A tryptophan near the end of the target chain offers a binder both a broad aromatic ring and a backbone available for hydrogen bonding. The target is a secreted protein from Actinomycetes, or possibly one domain of it, and the binder is a nanobody. Every structure and binding effect described here is inferred by computation, not observed.

Target sequence: MVVTPDTLIRPRPVNHYRMFLTCYGDEFTYGWHHVDLFVHDELGREVNWVHWTVEADGPEAADASVRREEPDLVRTTPWEHHVSEFGMHYWTAEAAWD

Starting nanobody sequence: QVQLVESGGGSVQAGGSLRLSCAASGTTFSLKFMGWFRQAPGKEREGVAALHTRGSMKYYADSVKGRFTVSLDNAKNTVYLQMNSLKPEDTALYYCAASDKHLGYPLEVEDYDYWGQGTQVTVSA

In silico complex, binder last:
């Protein structure tokens, strides 16, 4: 009997994504309070974006919301504080599956 | 091992609605993502909608956003796909799938280990 290459099990791809959280300060434009999770592939390209609402802005509420909405996700870096061109305060951090 | 059984397929007129169900059994505690894929004749299987089983985030292909809703009943280990405003181009064999892995983008066919046998959805003009 001859075993052919088409009987080999192809290795399953491993997802090599980096994930980034963003949360925002108290700059209200009619109340959209949210956290963003951006997903980048191994080439740094954004391939997905997921978000959820929060009851308060800022890093403390963002951390609580991650524990509530995605308990398997952990923040792996400190929050970095930024101010946009338009004066909006926001924070970014890296996250990973636990 | 995990077994997936789909139900709820059928024929409807354009603009109609259907709800698909997928019951999971076996070692379901290990599942991280569950979702729906579809394959029309002559086309490759494509991701439709998926969810993280241990969280609340959901993912949709652009072609179905706003029309389809994926949901999970953890007590029954059953994932649903509510399909509203159906179009003839939604005609396909719909498959339930599950993965033991955490995924960054959960609509890639190659990332799923367990598959159902499929349920046919036919949408007539």
């Amino acid at each position: 009997m001859v075993v052919t290459p088409d009987t080999l099990i192809r290795p399953r791809p491993v997802n090599h994504y980096r994930m980034f959280l963003t949360c925002y300060g108290d700059e209200f434009t009619y109340g959209w309070h949210h956290v963003d999770l951006f997903v980048h592939d191994e080439l740094g390209r954004e391939v997905n974006w997921v978000h959820w609402t929060v009851e308060a802005d800022g890093p403390e509420a963002a951390d609580a919301s991650v524990r509530r909405e995605e308990p398997d996700l952990v923040r792996t870096t400190p929050w970095e504080h930024h101010v946009s061109e338009f004066g909006m305060h926001y924070w970014t951090a890296e996250a990973a599956w636990d | 091992q995990v077994q997936l059984v789909e139900s709820g397929g059928g024929s409807v007129q354009a603009g109609g609605s259907l709800r698909l169900s997928c019951a999971a059994s076996g070692t379901t505690f290990s599942l991280k993502f569950m979702g729906w894929f579809r394959q029309a004749p002559g086309k490759e299987r494509e991701g439709v909608a998926a969810l993280h089983t241990r969280g609340s985030m959901k993912y949709y292909a652009d072609s179905v956003k706003g029309r389809f809703t994926v949901s999970l009943d953890n007590a029954k280990n059953t994932v649903y796909l509510q399909m509203n405003s159906l179009k003839p181009e939604d005609t396909a064999l719909y498959y339930c799938a599950a993965s033991d892995k955490h995924l960054g983008y959960p609509l890639e066919v190659e990332d799923y280990d367990y598959w159902g046998q499929g349920t046919q959805v036919t949408v007539s003009a």

Numbering runs sequentially along each chain, without an antibody scheme. That tryptophan, the target's Trp97, lies on a strand, as do its Asn48 and Val50. Nearby is an acidic stretch, Glu69, Glu70, Pro71 and Asp72, where a helix gives way to a loop. The binder approaches mainly with CDR2 and CDR3. Each round edits the working design, the best so far.

Round 1 makes G55E in CDR2 and L103F in CDR3, and the predicted binding verdict is strongly unfavorable. Binder Gly55 originally grazes the target's Glu69, Glu70 and Pro71, while Leu103 hydrogen-bonds to target Trp97 through its backbone. The variant cannot be placed reliably. A new carboxylate may be repelled by the glutamates, but neither edit is tested alone.

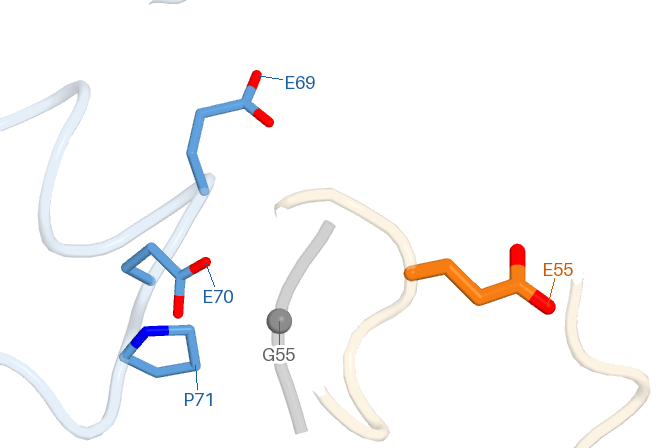
G55E laid onto the earlier pose near target Glu69, Glu70 and Pro71, with the old side chain gray, the new one orange and target residues blue. The close-ups each come from a single predicted structure, whose polar contacts are dashed; some don't hold up in repeat predictions, and the text doesn't count them.

In round 2, adding G55S and G104A should make binding much weaker. Binder Gly104, in CDR3, starts in light contact with target residues including Tyr17, Asn48 and Trp97. Again no dependable pose emerges. Glycine permits tight approaches and unusual backbone angles, which either edit might disturb.

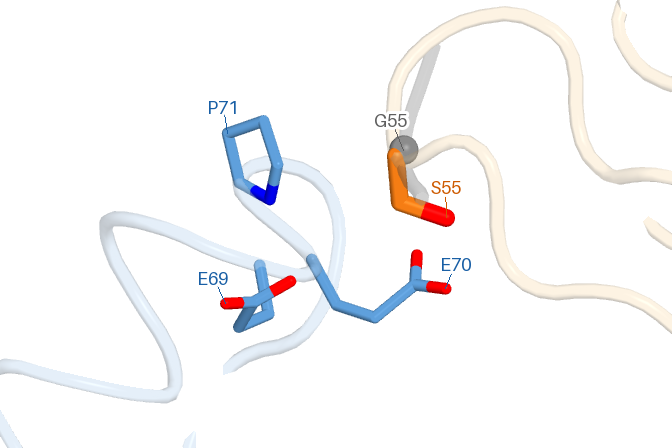
G55S laid onto the earlier pose beside target Glu69, Glu70 and Pro71.

Round 3 pairs S56Y with H102Y, a large predicted step backward. Binder Ser56 had hydrogen-bonded to target Glu69, and binder His102 had bonded to Asp72 while resting against Trp97. The tyrosines may fit these polar contacts poorly, though the pose is too uncertain to tell.

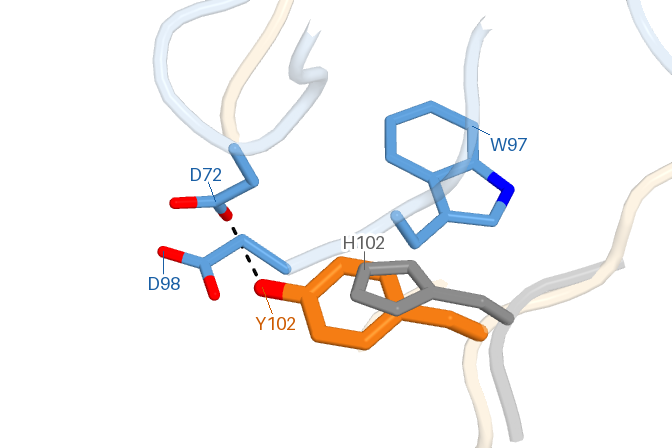
H102Y with target Asp72, Trp97 and Asp98.

Predicted affinity decreases in round 4, following R54Q, Y105I and P106M. The binder gives up the charge that pairs Arg54 with target Asp72, the Tyr105 ring lying against Tyr17 and Asn48, and a rigid proline that brushes Asn48. With no trustworthy pose, the cost cannot be divided among them.

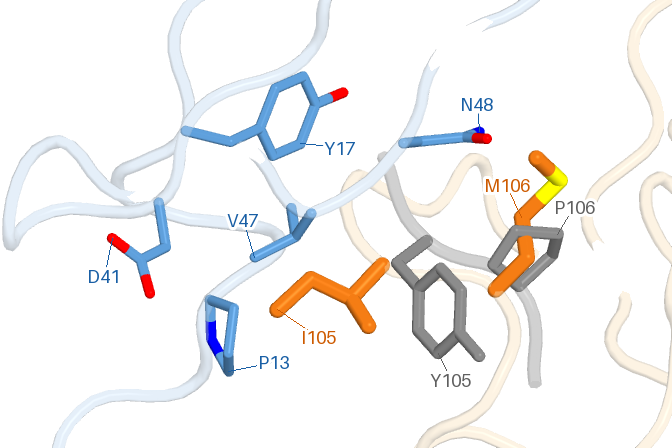
Y105I and P106M near target Tyr17, Val47 and Asn48.

Should round 5's Y59T be made, recognition of the target is expected to improve greatly. In CDR2, Tyr59 lies against the target's Asn48 and Val50. Thr59 instead hydrogen-bonds to Asn48, and the backbone of binder Gly104 gains a bond to the same residue. The shorter side chain probably lets both loops meet this amide better. Y59T enters the working design.

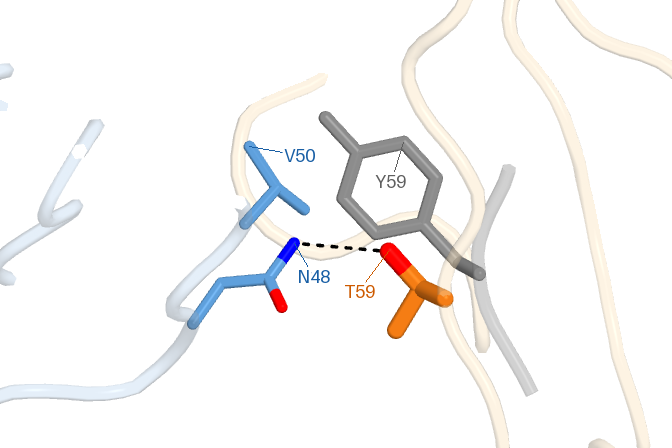
Y59T beside target Asn48 and Val50.

With L103Y introduced in round 6, modelled affinity falls sharply. Tyr103 keeps the backbone bond to target Trp97 and adds contact with Asn15, while binder Glu108 gains a hydrogen bond to target Tyr17. These contacts do not explain the loss, so Leu103 stays without a clear structural reason.

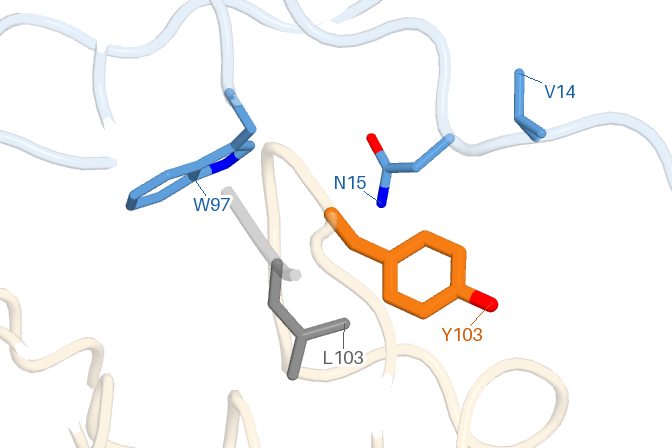
L103Y with target Val14, Asn15 and Trp97.

For round 7's H52R, in CDR2, the computed verdict is heavily unfavorable. Binder His52 hydrogen-bonds to target Glu70 and Asp72. Arginine replaces those bonds with a salt bridge to Asp72 and still touches Trp97, but binder His102 loses Asp72 and Phe33 loses Trp97. Among these particular neighbors, the longer side chain seems to displace useful contacts.

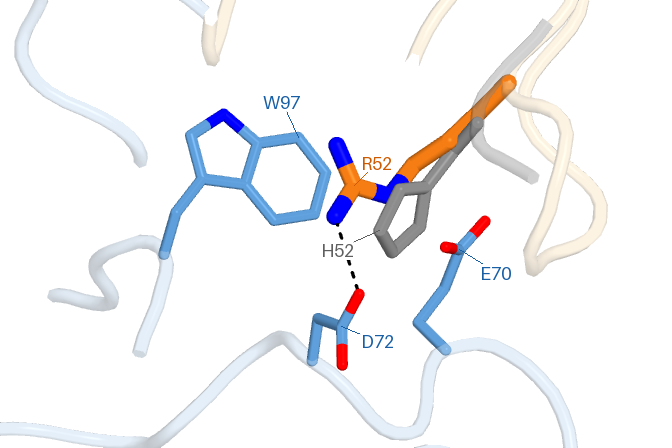
H52R with target Glu70, Asp72 and Trp97.

Adding H52R, H102N and L103Y in round 8 should make binding far weaker. All three binder positions previously contact target Trp97, and both histidines bond to Asp72. The variant has no reliable placement. Since H52R and L103Y each fare badly alone on this working design, little is learned about H102N.

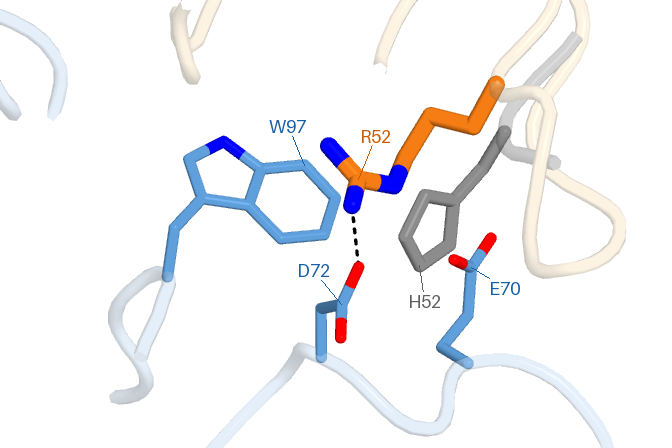
H52R, one of this round's edits, near target Glu70, Asp72 and Trp97.

In terms of predicted binding, round 9's R54I is a long step backward. Binder Ile54 still touches target Asp72 but cannot form arginine's salt bridge, and binder His52 loses its hydrogen bond there too. The carboxylate apparently needs polar partners, a role that a hydrocarbon cannot fill.

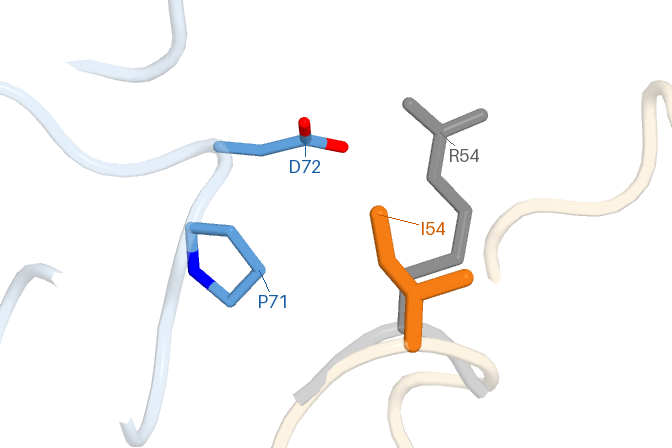
R54I beside target Pro71 and Asp72.

Round 10 combines T59Y, H102N and G104A, and computed affinity decreases steeply. The pose shifts. Binder positions 59 and 104 lose their hydrogen bonds to target Asn48, and Asn102 touches Trp97 without bonding to Asp72. Ala104 reaches target Tyr17 and Met19, and binder Asp111 pairs with target Arg12. Undoing round 5 is a plausible cause of the decline, though not an isolated one.

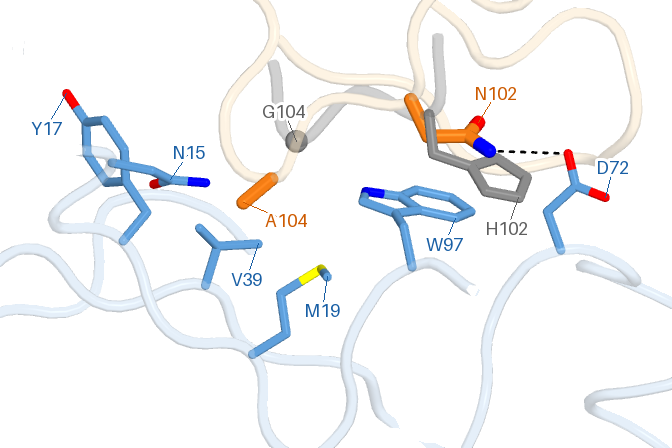
G104A and H102N with target Tyr17, Met19, Asp72 and Trp97.

Should S56H and H102N be made, as in round 11, recognition is predicted to improve. Like the serine, binder His56 bonds to target Glu69 and Glu70, but its ring also lies against them and the target's Trp52. Asn102 preserves histidine's contacts with Asp72 and Trp97. Binder Lys32 gains a salt bridge to Asp72 and Arg54 meets Pro71, while binder His52 and Met57 lose bonds to Glu70. The added ring contact may help, but the gain belongs to the pair, and both edits are carried forward.

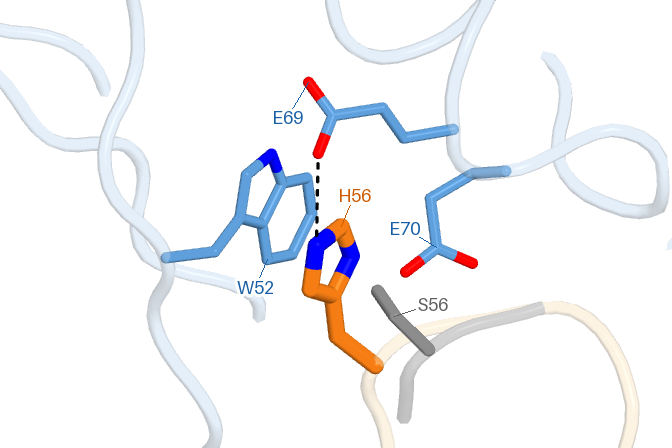
S56H with target Trp52, Glu69 and Glu70.

With G55L introduced in round 12, predicted affinity drops a long way. Where glycine only skims target Glu69 and Glu70, leucine presses against both and the target's Trp52 and Trp97. The pose shifts: binder Lys32 and Arg54 pair with Glu70, and binder His52 loses Asp72. There seems to be little room for a side chain here, consistent with rounds 1 and 2.

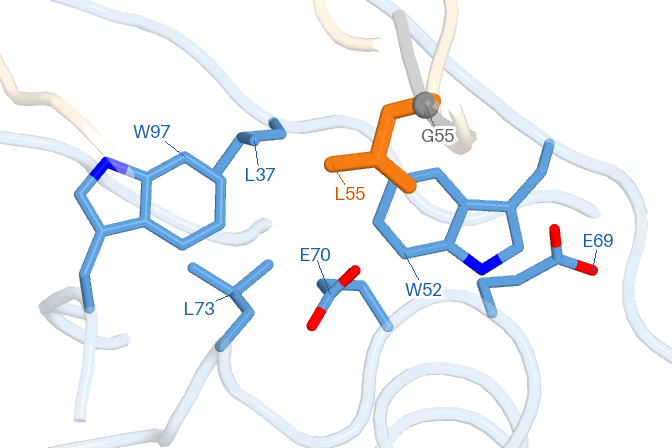
G55L, with the old binder laid onto the new pose, near target Trp52, Glu69, Glu70 and Trp97.

Looking at H52R with M57I in round 13, the predicted verdict is unfavorable. Binder Arg52 turns histidine's hydrogen bond with target Asp72 into a salt bridge and bonds to the Pro71 backbone. Ile57, in CDR2, keeps methionine's contact with Trp97 but trades Val50 for Leu37. Binder Arg54 loses its bridge to Asp72 and His56 loosens on the glutamates, which may outweigh the gains.

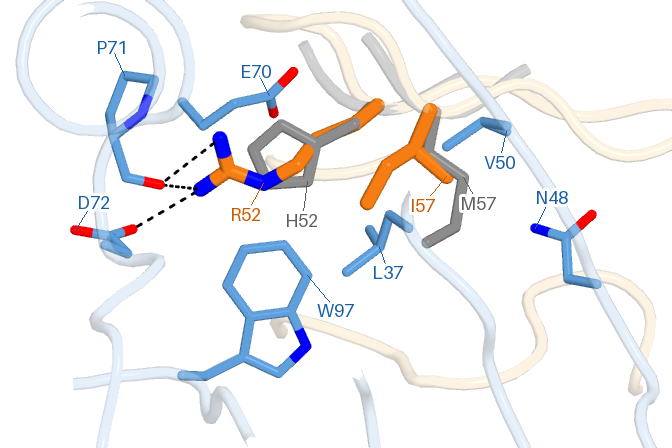
M57I and H52R with target Leu37, Val50, Pro71, Asp72 and Trp97.

Adding M57I alone in round 14 should make binding much weaker. Binder Ile57 retains target Val50 and Trp97 and adds Leu37 and Glu70, yet binder Lys32 loses Asp72, Arg54 loses Pro71, and His56 leaves the target's Trp52. Branched isoleucine may unsettle a loop that flexible methionine accommodates. The milder decline in round 13 suggests that Arg52 is not the liability there.

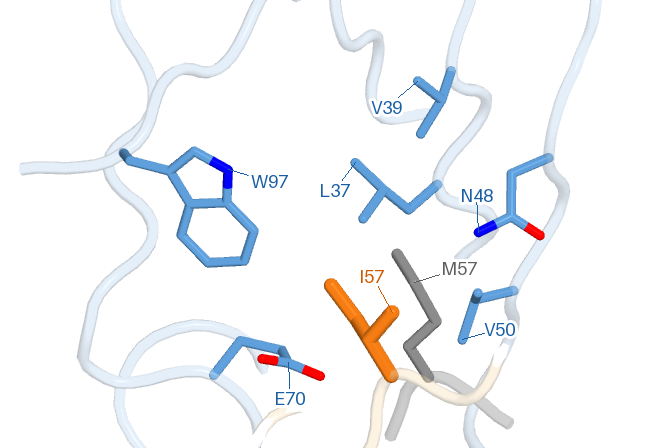
M57I among target Leu37, Val50, Glu70 and Trp97.

Round 15 brings H52Y, T59V and Y105R, a major predicted setback. The edits replace the binder histidine bonded to target Asp72, the hydroxyl at Asn48, and the ring against Tyr17 and Val47. Valine resembles threonine in shape but has no side-chain hydrogen bond to offer. No credible pose results, and no edit can be singled out.

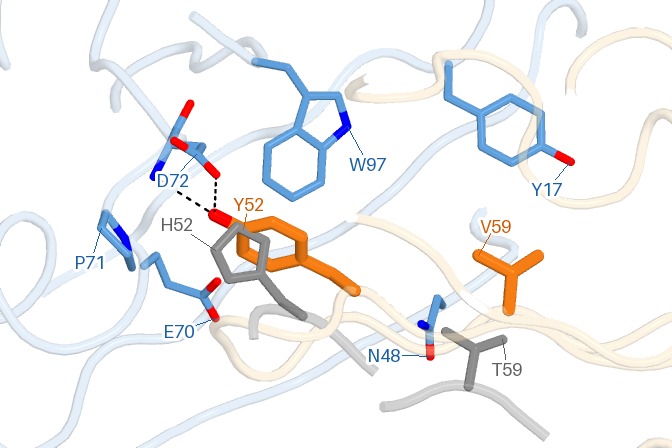
H52Y and T59V near target Asn48, Asp72 and Trp97.

Following H52R, G104A and Y112F in round 16, predicted affinity increases. Binder Arg52 again bridges to target Asp72, bonds to the Pro71 backbone and touches Trp97. Ala104 exchanges glycine's backbone bond to Asn48 for contact with Tyr17 and Met19, while binder Lys58 picks up Asn48 and Glu108 bonds to Tyr17. Position 112, in CDR3, has no lasting target contact either way. Binder Phe33 leaves Trp97, Arg54 loses its salt bridge, and His56 no longer rests on Glu69. None of the edits is isolated here, and all are kept. Compared with round 7, Arg52 has different neighbors, which may be why it is now tolerated.

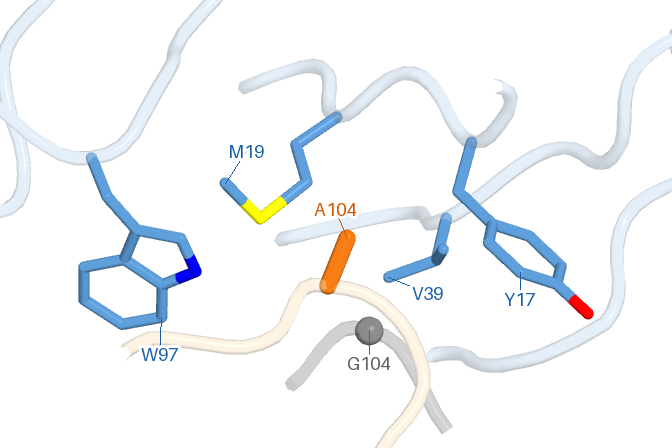
G104A with target Tyr17, Met19, Val39 and Trp97.

This is the best design overall, carrying H52R, S56H, Y59T, H102N, G104A and Y112F. It is predicted to bind far better than the start, with a confidently modelled interface.

Final nanobody sequence: QVQLVESGGGSVQAGGSLRLSCAASGTTFSLKFMGWFRQAPGKEREGVAALRTRGHMKTYADSVKGRFTVSLDNAKNTVYLQMNSLKPEDTALYYCAASDKNLAYPLEVEDFDYWGQGTQVTVSA

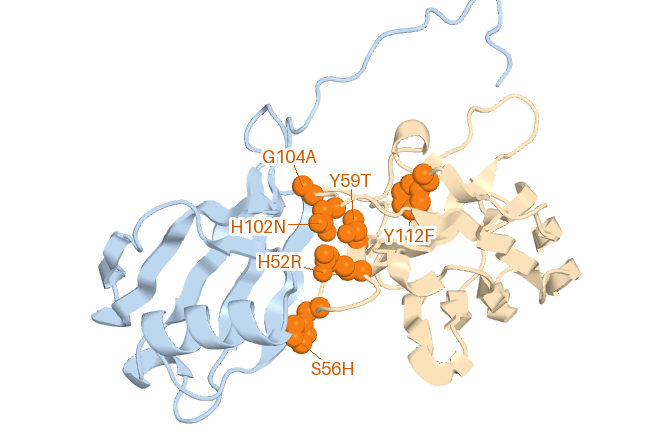
The final complex, target pale blue and binder pale orange, with side chains that differ from the start as orange spheres.

The predictions favor positive and hydrogen-bonding partners around target Asp72, supplied by binder Lys32, Arg52 and Asn102, with Arg54 retained beside Pro71. Binder His56 offers a polar ring to the target's Glu69, Glu70 and Trp52. Target Trp97 takes side-chain contact from binder Arg52, Met57 and Asn102, and a backbone bond from Leu103. At target Asn48, the small hydroxyl-bearing Thr59 gives the clearest single gain. Binder Ala104, Tyr105 and Glu108 cover target Tyr17, and Glu110 pairs with target Arg12.

The predictions argue against replacing binder Gly55, and against isoleucine at 54 or 57 and tyrosine at 59 or 103. Arg52 and Ala104 are favored only in the final combination, so judge each edit together with what its neighbors gain and lose.